Swaps in a minibinder against Eubacterium chorismate mutase

The target is chorismate mutase from Eubacterium, possibly a single domain of the enzyme.

Target sequence: MAKSIEEIRARIDAVDAEMRALFEERLDLVYQVAEYKFTNHGEIFDPKREAEVVKKHTEKLENADYKKYYAEFIHAVMDQSKRVQQAYIDGQDAKKD

Starting binder sequence: NYAEELKKLIEESLEEGPYNTALLFAMVLFFDYIDDEELFPQAVEYLEITLDKKEKAAKKNGDEENLKQAKEGREYFAKAIEEKENQ

A model of the two together, with the target as the first chain:
Amino acid sequence: MAKSIEEIRARIDAVDAEMRALFEERLDLVYQVAEYKFTNHGEIFDPKREAEVVKKHTEKLENADYKKYYAEFIHAVMDQSKRVQQAYIDGQDAKKD
Amino acid sequence: NYAEELKKLIEESLEEGPYNTALLFAMVLFFDYIDDEELFPQAVEYLEITLDKKEKAAKKNGDEENLKQAKEGREYFAKAIEEKENQ
């Protein structure tokens, strides 16, 4: 059966709500990573880790046509994570002064 | 095979900027095949092409963040390649 655009949009809205909740949970974890890196002098830029994340999740995609789109998506997510980590660490360094 | 799939994804992603997806797949090829005598030189070539295109596109578009990322990647992989060659 064909779905109306209104039904399709309602389903997307529900998916977006789930994604928002996961985004907040993920970002909370990113702050924990930032704290760990600050304490242990860890590097934010980690291309080997980024490659591992991309490989792991693109291999598990059921629809191979989505691999390129997923890579675009996860790049944006990882880029934001690095910015948050940098801002956190910069803020902690300012407190040490 | 997986290497051929990665090369296809890199080449498709190189068709348009800002080349971030191409870089991610090129990095996967680099690390997964770093000890493969045939594939490692190909992975290096894909990385260098991708980083060059990313830098040029970032300069053309005034994209300071992508420019920074391209330079950071170039420095990282130049060092990693040199270290591999000195083994």
């Amino acid at each position: 059966m064909a779905k109306s655009i209104e039904e399709i949009r309602a389903r997307i809205d529900a998916v977006d709500a789930e994604m928002r909740a996961l985004f907040e949970e993920r970002l909370d974890l990113v702050y924990q990573v930032a704290e760990y890196k600050f304490t242990n002098h860890g590097e934010i830029f980690d291309p080997k880790r980024e490659a591992e994340v991309v490989k792991k999740h693109t291999e598990k995609l059921e629809n191979a046509d989505y691999k390129k789109y997923y890579a675009e998506f996860i790049h944006a997510v990882m880029d934001q994570s690095k910015r948050v980590q940098q801002a956190y660490i910069d803020g902690q360094d300012a407190k040490k002064d | 095979n997986y290497a051929e799939e990665l090369k296809k994804l890199i080449e498709e992603s190189l068709e348009e900027g800002p080349y971030n997806t191409a870089l991610l797949f090129a990095m996967v090829l680099f690390f997964d095949y770093i000890d493969d005598e045939e594939l490692f030189p190909q992975a290096v070539e894909y990385l260098e092409i991708t980083l060059d295109k990313k830098e040029k596109a970032a300069k053309k578009n005034g994209d300071e963040e992508n420019l920074k990322q391209a330079k950071e990647g170039r420095e990282y992989f130049a060092k990693a390649i040199e270290e591999k060659e000195n083994q």

All structures and binding effects described here come from a prediction model, not from laboratory tests.

The first design, p.Arg74Lys in the binder's helix 4, is predicted to be tolerated. The swap keeps the positive charge, and neither side chain holds a steady contact with the target. Binder Leu9 and Glu12 pick up contacts with target Lys68, without affecting the ranking. The starting binder remains the current lead.

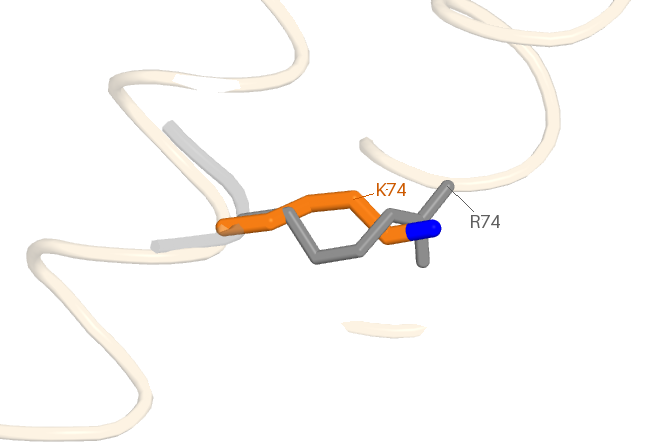
The p.Arg74Lys swap, with the old side chain in gray and the new in orange; target residues, blue in close-ups, are too distant to be drawn here. The close-ups each come from a single predicted structure, whose polar contacts are dashed; a bond that most other predictions lack is treated as absent in the text.

With p.Phe31Ala in helix 2, the design ranks far worse. The phenylalanine ring lies against target Pro47, Lys48 and Ala51, a surface that a methyl group can hardly cover. The variant cannot be placed on the target with confidence, which suggests that this ring is an anchor.

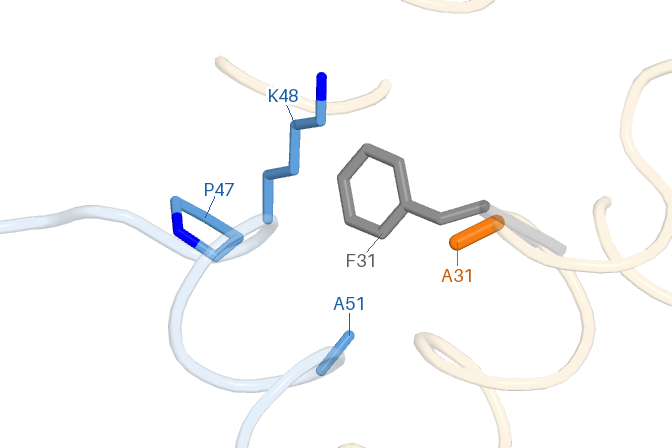
The p.Phe31Ala swap with target Pro47, Lys48 and Ala51.

Combining p.Tyr2Asp in helix 1 with p.Glu72Asp and p.Tyr76Gly in helix 4 is predicted to be severely damaging. In the current lead, Tyr2 rests on target Lys55, binder Glu72 on target Phe45, and Tyr76 on both Phe45 and Pro47. All the replacements are smaller, glycine can also loosen a helix, and no reliable complex emerges. The loss cannot be assigned to any one swap.

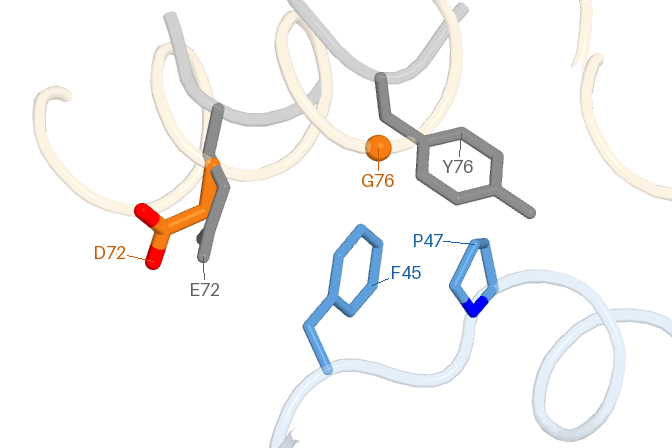
The p.Tyr76Gly and p.Glu72Asp swaps with target Phe45 and Pro47.

Taken alone, p.Tyr2Gln leaves the modelled interaction about as strong as before. Glutamine only grazes target Lys55 and Glu59, whereas tyrosine packs against Lys55, so an aromatic ring seems dispensable at this end of helix 1. The swap is not kept.

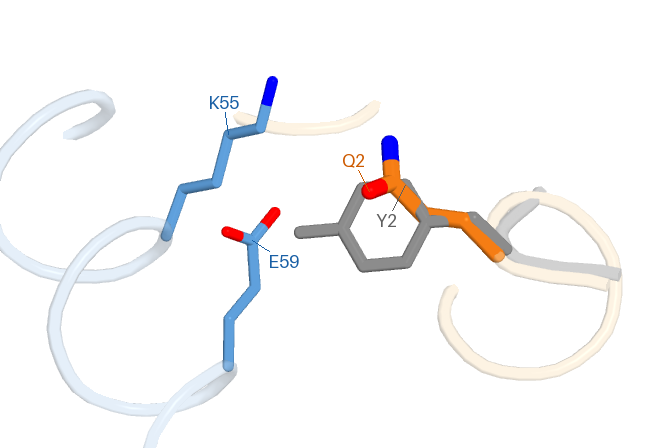
The p.Tyr2Gln swap with target Lys55 and Glu59.

The modelled interaction gets weaker with p.Leu24Thr in helix 2. Leucine reaches target Val54, His75 and Met78, but the shorter, more polar threonine retains only Val54. Neighbouring binder Phe25 also loses its contact with target Lys68. This largely hydrophobic patch probably needs a longer nonpolar side chain.

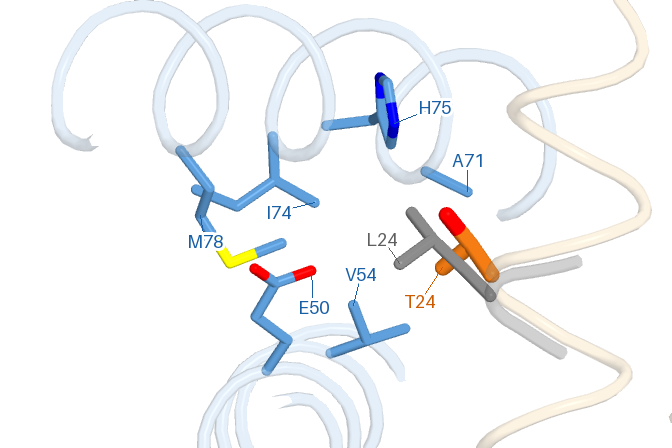
The p.Leu24Thr swap among target residues including Val54, His75 and Met78.

About a turn earlier in the same helix, p.Thr21Ala is predicted to be advantageous. Threonine only brushes target Lys68, Ala71 and Glu72. Alanine settles against Ala71 and Glu72, with a backbone hydrogen bond to the latter, and binder Leu24 now reaches Ala71 too. A smaller side chain plausibly lets the helices sit closer together. This design becomes the current lead.

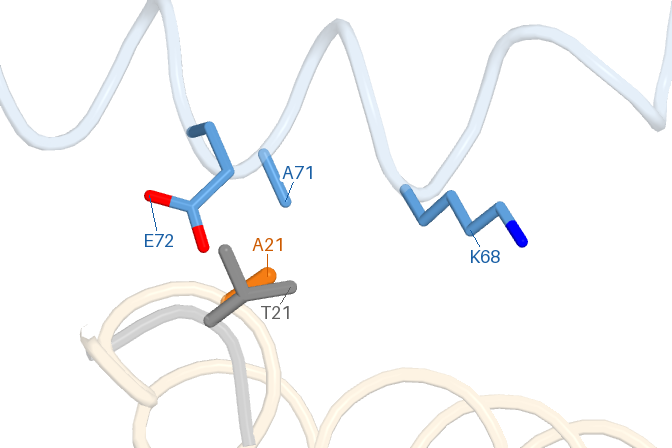
The p.Thr21Ala swap with target Lys68, Ala71 and Glu72.

A design carrying p.Gln69His, p.Glu72Leu and p.Phe77Asn, all in helix 4, ranks far worse than the current lead. Histidine preserves the hydrogen bond from binder position 69 to target Asp79. Leucine, however, scarcely meets target Phe45, and asparagine gives up the phenylalanine's packing on target Pro47. New contacts from binder Pro18 and Asn20 to target Glu72 do not compensate. Poorer coverage of Phe45 and Pro47 is a likely cause, though the swaps are not separated.

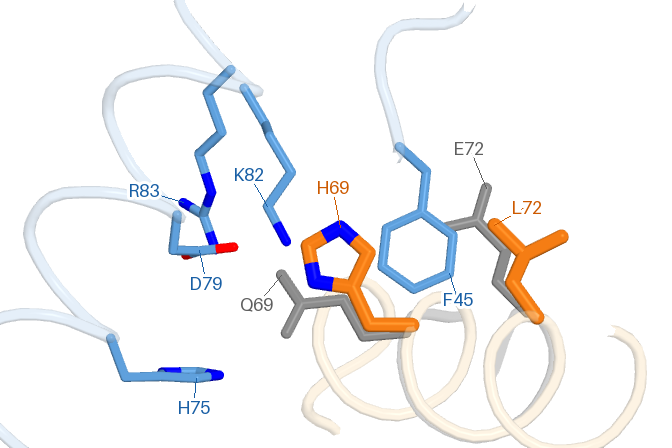
The p.Gln69His and p.Glu72Leu swaps with target residues including Phe45 and Asp79.

Near the start of helix 2, p.Tyr19Arg is predicted to be highly damaging. Tyr19 has no stable contact with the target, yet the arginine variant yields no dependable binding pose. The contacts do not explain this; the tyrosine may support the binder's own fold.

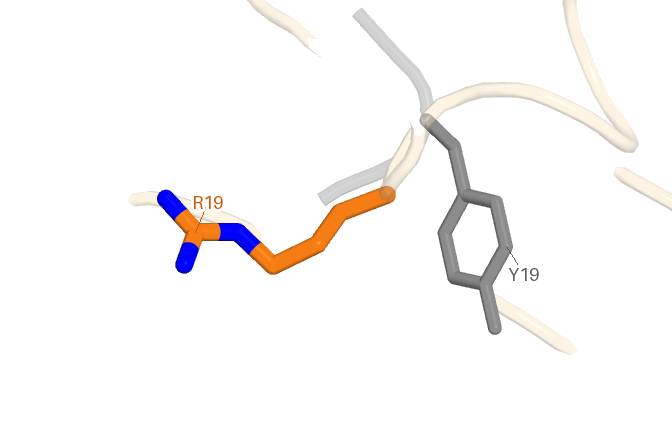
The p.Tyr19Arg variant laid onto the earlier design's pose, with no target residue near enough to draw.

Back at position 24, p.Leu24Gly ranks worse. Leucine in the current lead spans target Val54, Ala71, His75 and Met78, while glycine makes only a faint contact with Val54. Hydrogen bonds appear from binder Tyr2 to target Glu59 and from binder Asn20 to target Glu72, but they do not offset the loss. As with threonine, the patch seems to be left underfilled.

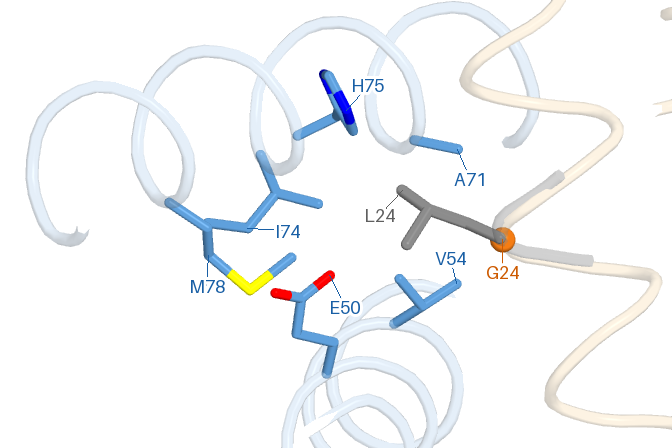
The p.Leu24Gly swap with target residues including Val54, Ala71, His75 and Met78.

The p.Phe31Leu swap in helix 2 makes the modelled interaction much weaker. Leucine keeps the contact with target Lys48 but misses Pro47 and Ala51. Elsewhere, binder Leu24 loses target Ala71 and binder Tyr76 loses target Phe45. Together with the alanine result, this suggests that hydrophobicity alone is insufficient and that the site needs the ring's broad, flat face.

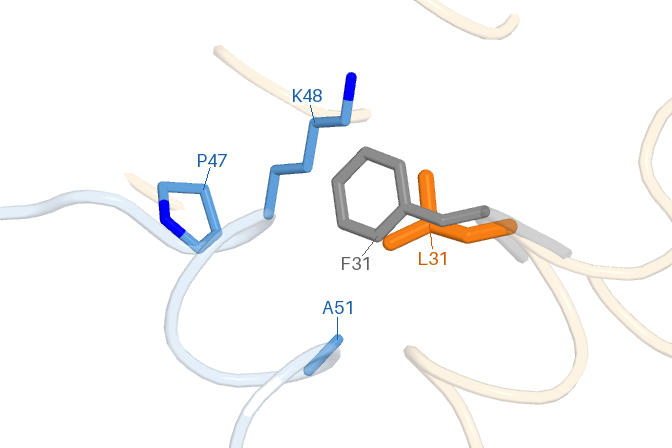
The p.Phe31Leu swap with target Pro47, Lys48 and Ala51.

In helix 1, p.Glu5Phe is predicted to be damaging. Glutamate forms a salt bridge with target Lys67, whereas phenylalanine can only lie against that lysine. The design ranks worse despite added contacts from binder Pro18 and Asn20 to target Glu72, so an opposite charge appears to suit Lys67 better than a ring does.

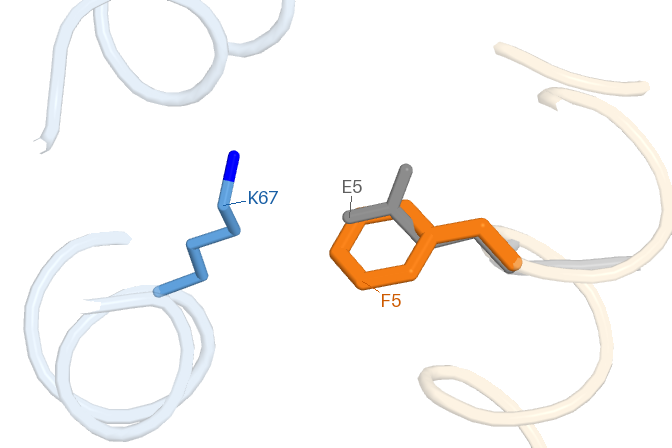
The p.Glu5Phe swap with target Lys67.

With p.Asp32Glu in helix 2, the modelled interaction gets stronger. Both acids pack against target Lys55 and form a salt bridge with it, so the contacts alone do not account for the gain. Glutamate's extra methylene may allow a more comfortable bridge, and glutamate generally suits a helix better than aspartate. The swap joins p.Thr21Ala in the current lead.

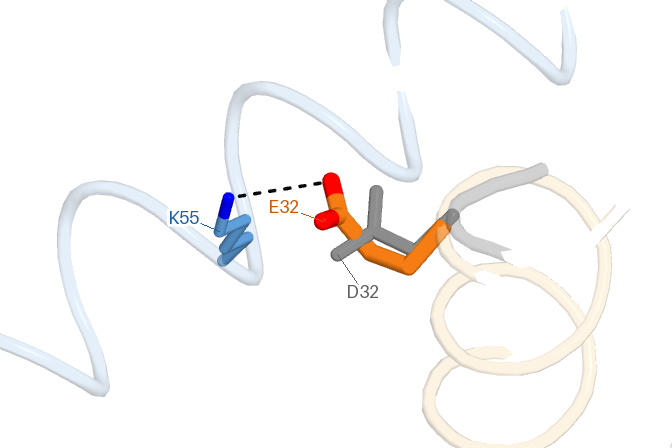
The p.Asp32Glu swap with target Lys55.

The design with p.Tyr76His in helix 4 ranks worse. Histidine meets the same target residues as tyrosine, Phe45 and Pro47, so no lost partner explains the drop. Its smaller, more polar ring may simply cover these nonpolar side chains less well.

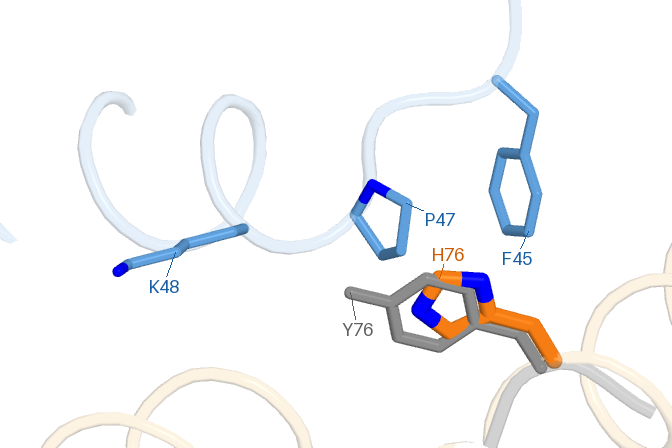
The p.Tyr76His swap with target Phe45, Pro47 and Lys48.

Reversing a charge in helix 1 with p.Lys8Glu is predicted to be tolerated. Neither residue engages the target in a lasting way, which probably explains why the charge matters so little. The current lead stays as it is.

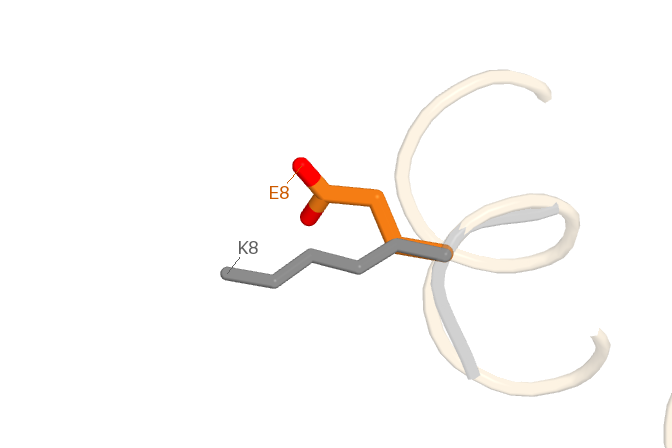
The p.Lys8Glu swap, with no target residue close enough to be shown.

For p.Glu72Gln in the binder's helix 4, the ranking hardly moves. Glutamine packs against target Phe45 just as glutamate does. The two have nearly the same shape, so this contact seems not to depend on the negative charge. The swap is not carried forward.

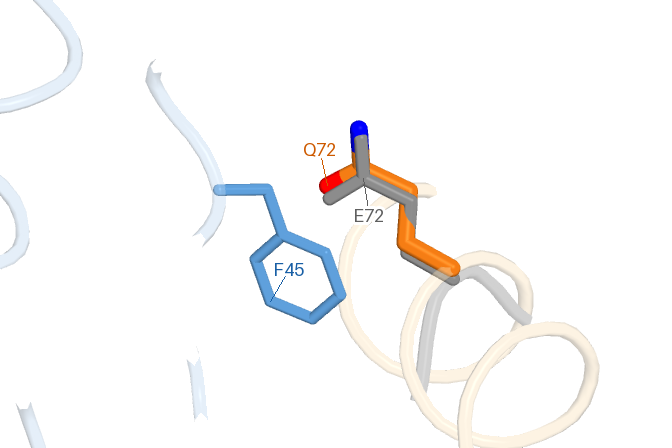
The p.Glu72Gln swap with target Phe45.

The next design combines p.Pro18Lys, in the loop before helix 2, with p.Pro41Ala and p.Lys60Glu in helix 3, and it ranks about level with the current lead. Where proline has no steady contact, Lys18 packs against target Tyr69 and Glu72. Binder Glu12 and Glu16 gain salt bridges to target Lys68, and the backbone of binder Asn20 hydrogen-bonds to target Glu72. Positions 41 and 60 stay clear of the target. The added contacts bring no net predicted benefit, and the design is set aside.

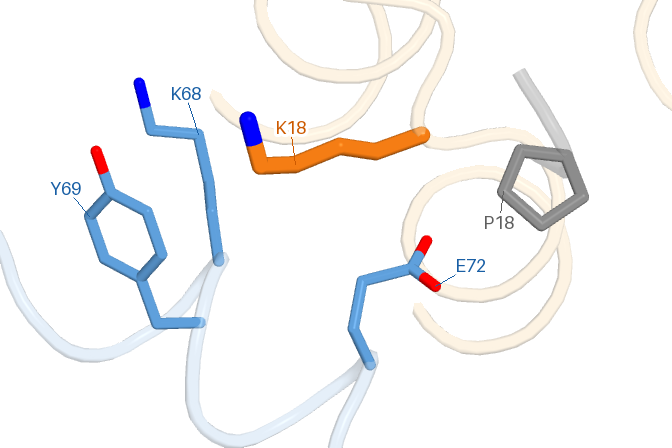
The p.Pro18Lys swap with target Lys68, Tyr69 and Glu72, the old binder laid onto the new pose.

At the start of helix 2, p.Asn20Val is predicted to be very damaging. Valine packs against target His75, as asparagine does, but binder Ala21 loses target Ala71 and binder Leu24 loses target Met78. Binder Tyr2 gains a contact with target Glu59. Asparagine often stabilizes the first turn of a helix, and a branched, nonpolar replacement may disturb how this one sits.

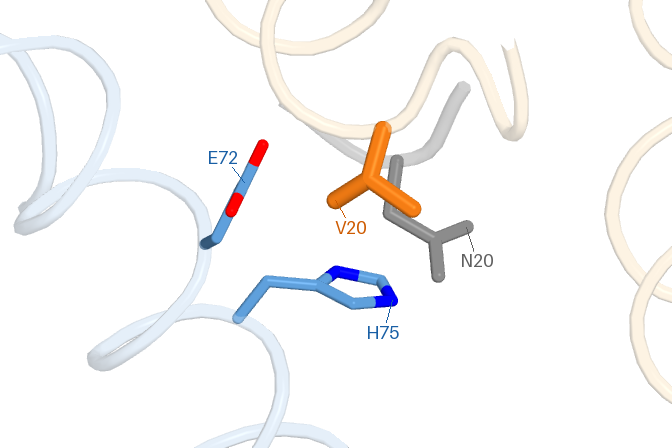
The p.Asn20Val swap with target Glu72 and His75.

Changing helix 2 with p.Asn20Lys, p.Leu24Val and p.Met27Ile together makes the modelled interaction far weaker. Position 20 shifts from target His75 to target Glu72. Val24 touches target Val54, Ala71 and His75 but falls short of Met78, and Ile27 only skims target Pro47 and Ala51, whereas methionine packs on Pro47. Binder Pro18 and Ala21 gain contacts around target Lys68, but binder Ala21, Phe25 and Val28 lose target Ala71, Val54 and Lys55, respectively. The whole helix appears to fit less well, with no single swap identifiable as the cause.

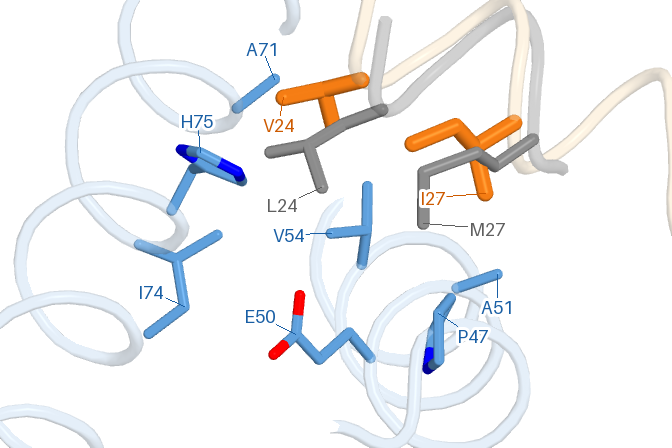
The p.Leu24Val and p.Met27Ile swaps with target residues including Pro47, Ala51, Val54 and His75.

A design that joins the loop swap p.Pro18Lys with p.Ala70Val and p.Gly73Ala in helix 4 ranks better. Lys18 again adds packing on target Tyr69 and Glu72, and binder Glu12 and Glu16 again form salt bridges with target Lys68. Position 70 has no steady target contact with either residue, and position 73 only brushes target Phe45 before and after. Similar Lys18 contacts came without a gain earlier, so they cannot simply take the credit. The other swaps may firm up helix 4, since alanine favors a helix more than glycine does, but neither is tested alone. All three enter the current lead.

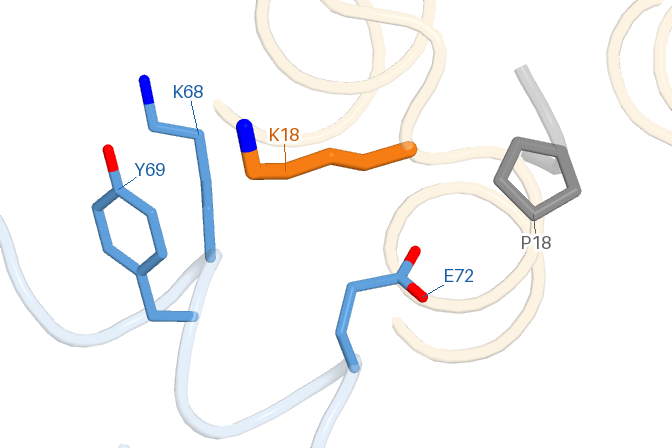
The p.Pro18Lys swap beside target Lys68, Tyr69 and Glu72, with the old binder laid onto the new pose.

That design is the best overall, carrying p.Pro18Lys, p.Thr21Ala, p.Asp32Glu, p.Ala70Val and p.Gly73Ala. It ranks far better than the starting binder, and its interface is predicted with confidence.

Final binder sequence: NYAEELKKLIEESLEEGKYNAALLFAMVLFFEYIDDEELFPQAVEYLEITLDKKEKAAKKNGDEENLKQVKEAREYFAKAIEEKENQ

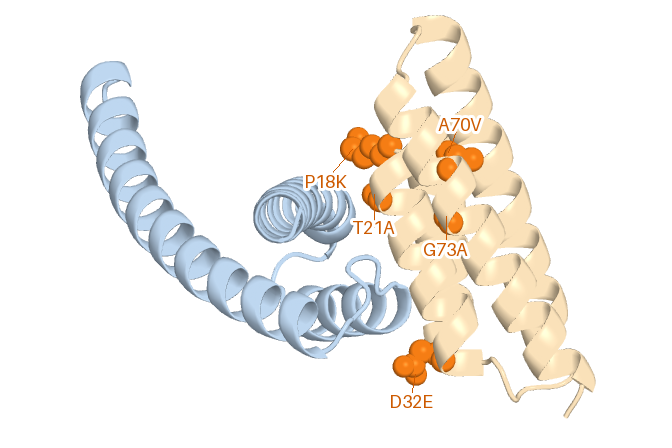
The whole final complex, with the target in pale blue, the binder in pale orange and side chains that differ from the start as orange spheres.

The predictions favor a binder whose helix 2 presents a closely fitted, mostly nonpolar face. They call for phenylalanine at binder position 31 over target Pro47, Lys48 and Ala51, leucine at 24 reaching from target Val54 to Met78, and a small alanine at 21 against target Ala71 and Glu72. Asparagine is preferred at 20, beside target His75. On helix 4, tyrosine at 76 is favored over histidine for covering target Phe45 and Pro47. Binder Phe25, Met27, Val28 and Phe77 complete this surface, though none is tested alone.

Around that core, the predictions favor glutamates facing the target's lysines: binder position 5 at Lys67 and 32 at Lys55. The best design also pairs binder Glu12 and Glu16 with target Lys68, and includes Lys18, Val70 and Ala73, which are supported only as a set. Binder positions 2, 8, 72 and 74 each accept the single swap tried there. The changes to avoid, on these predictions, are shrinking binder residue 24, 31 or 76, trading the Glu5 salt bridge for a ring, placing valine at 20, and replacing Tyr19 with arginine, even though that tyrosine has no steady contact with the target.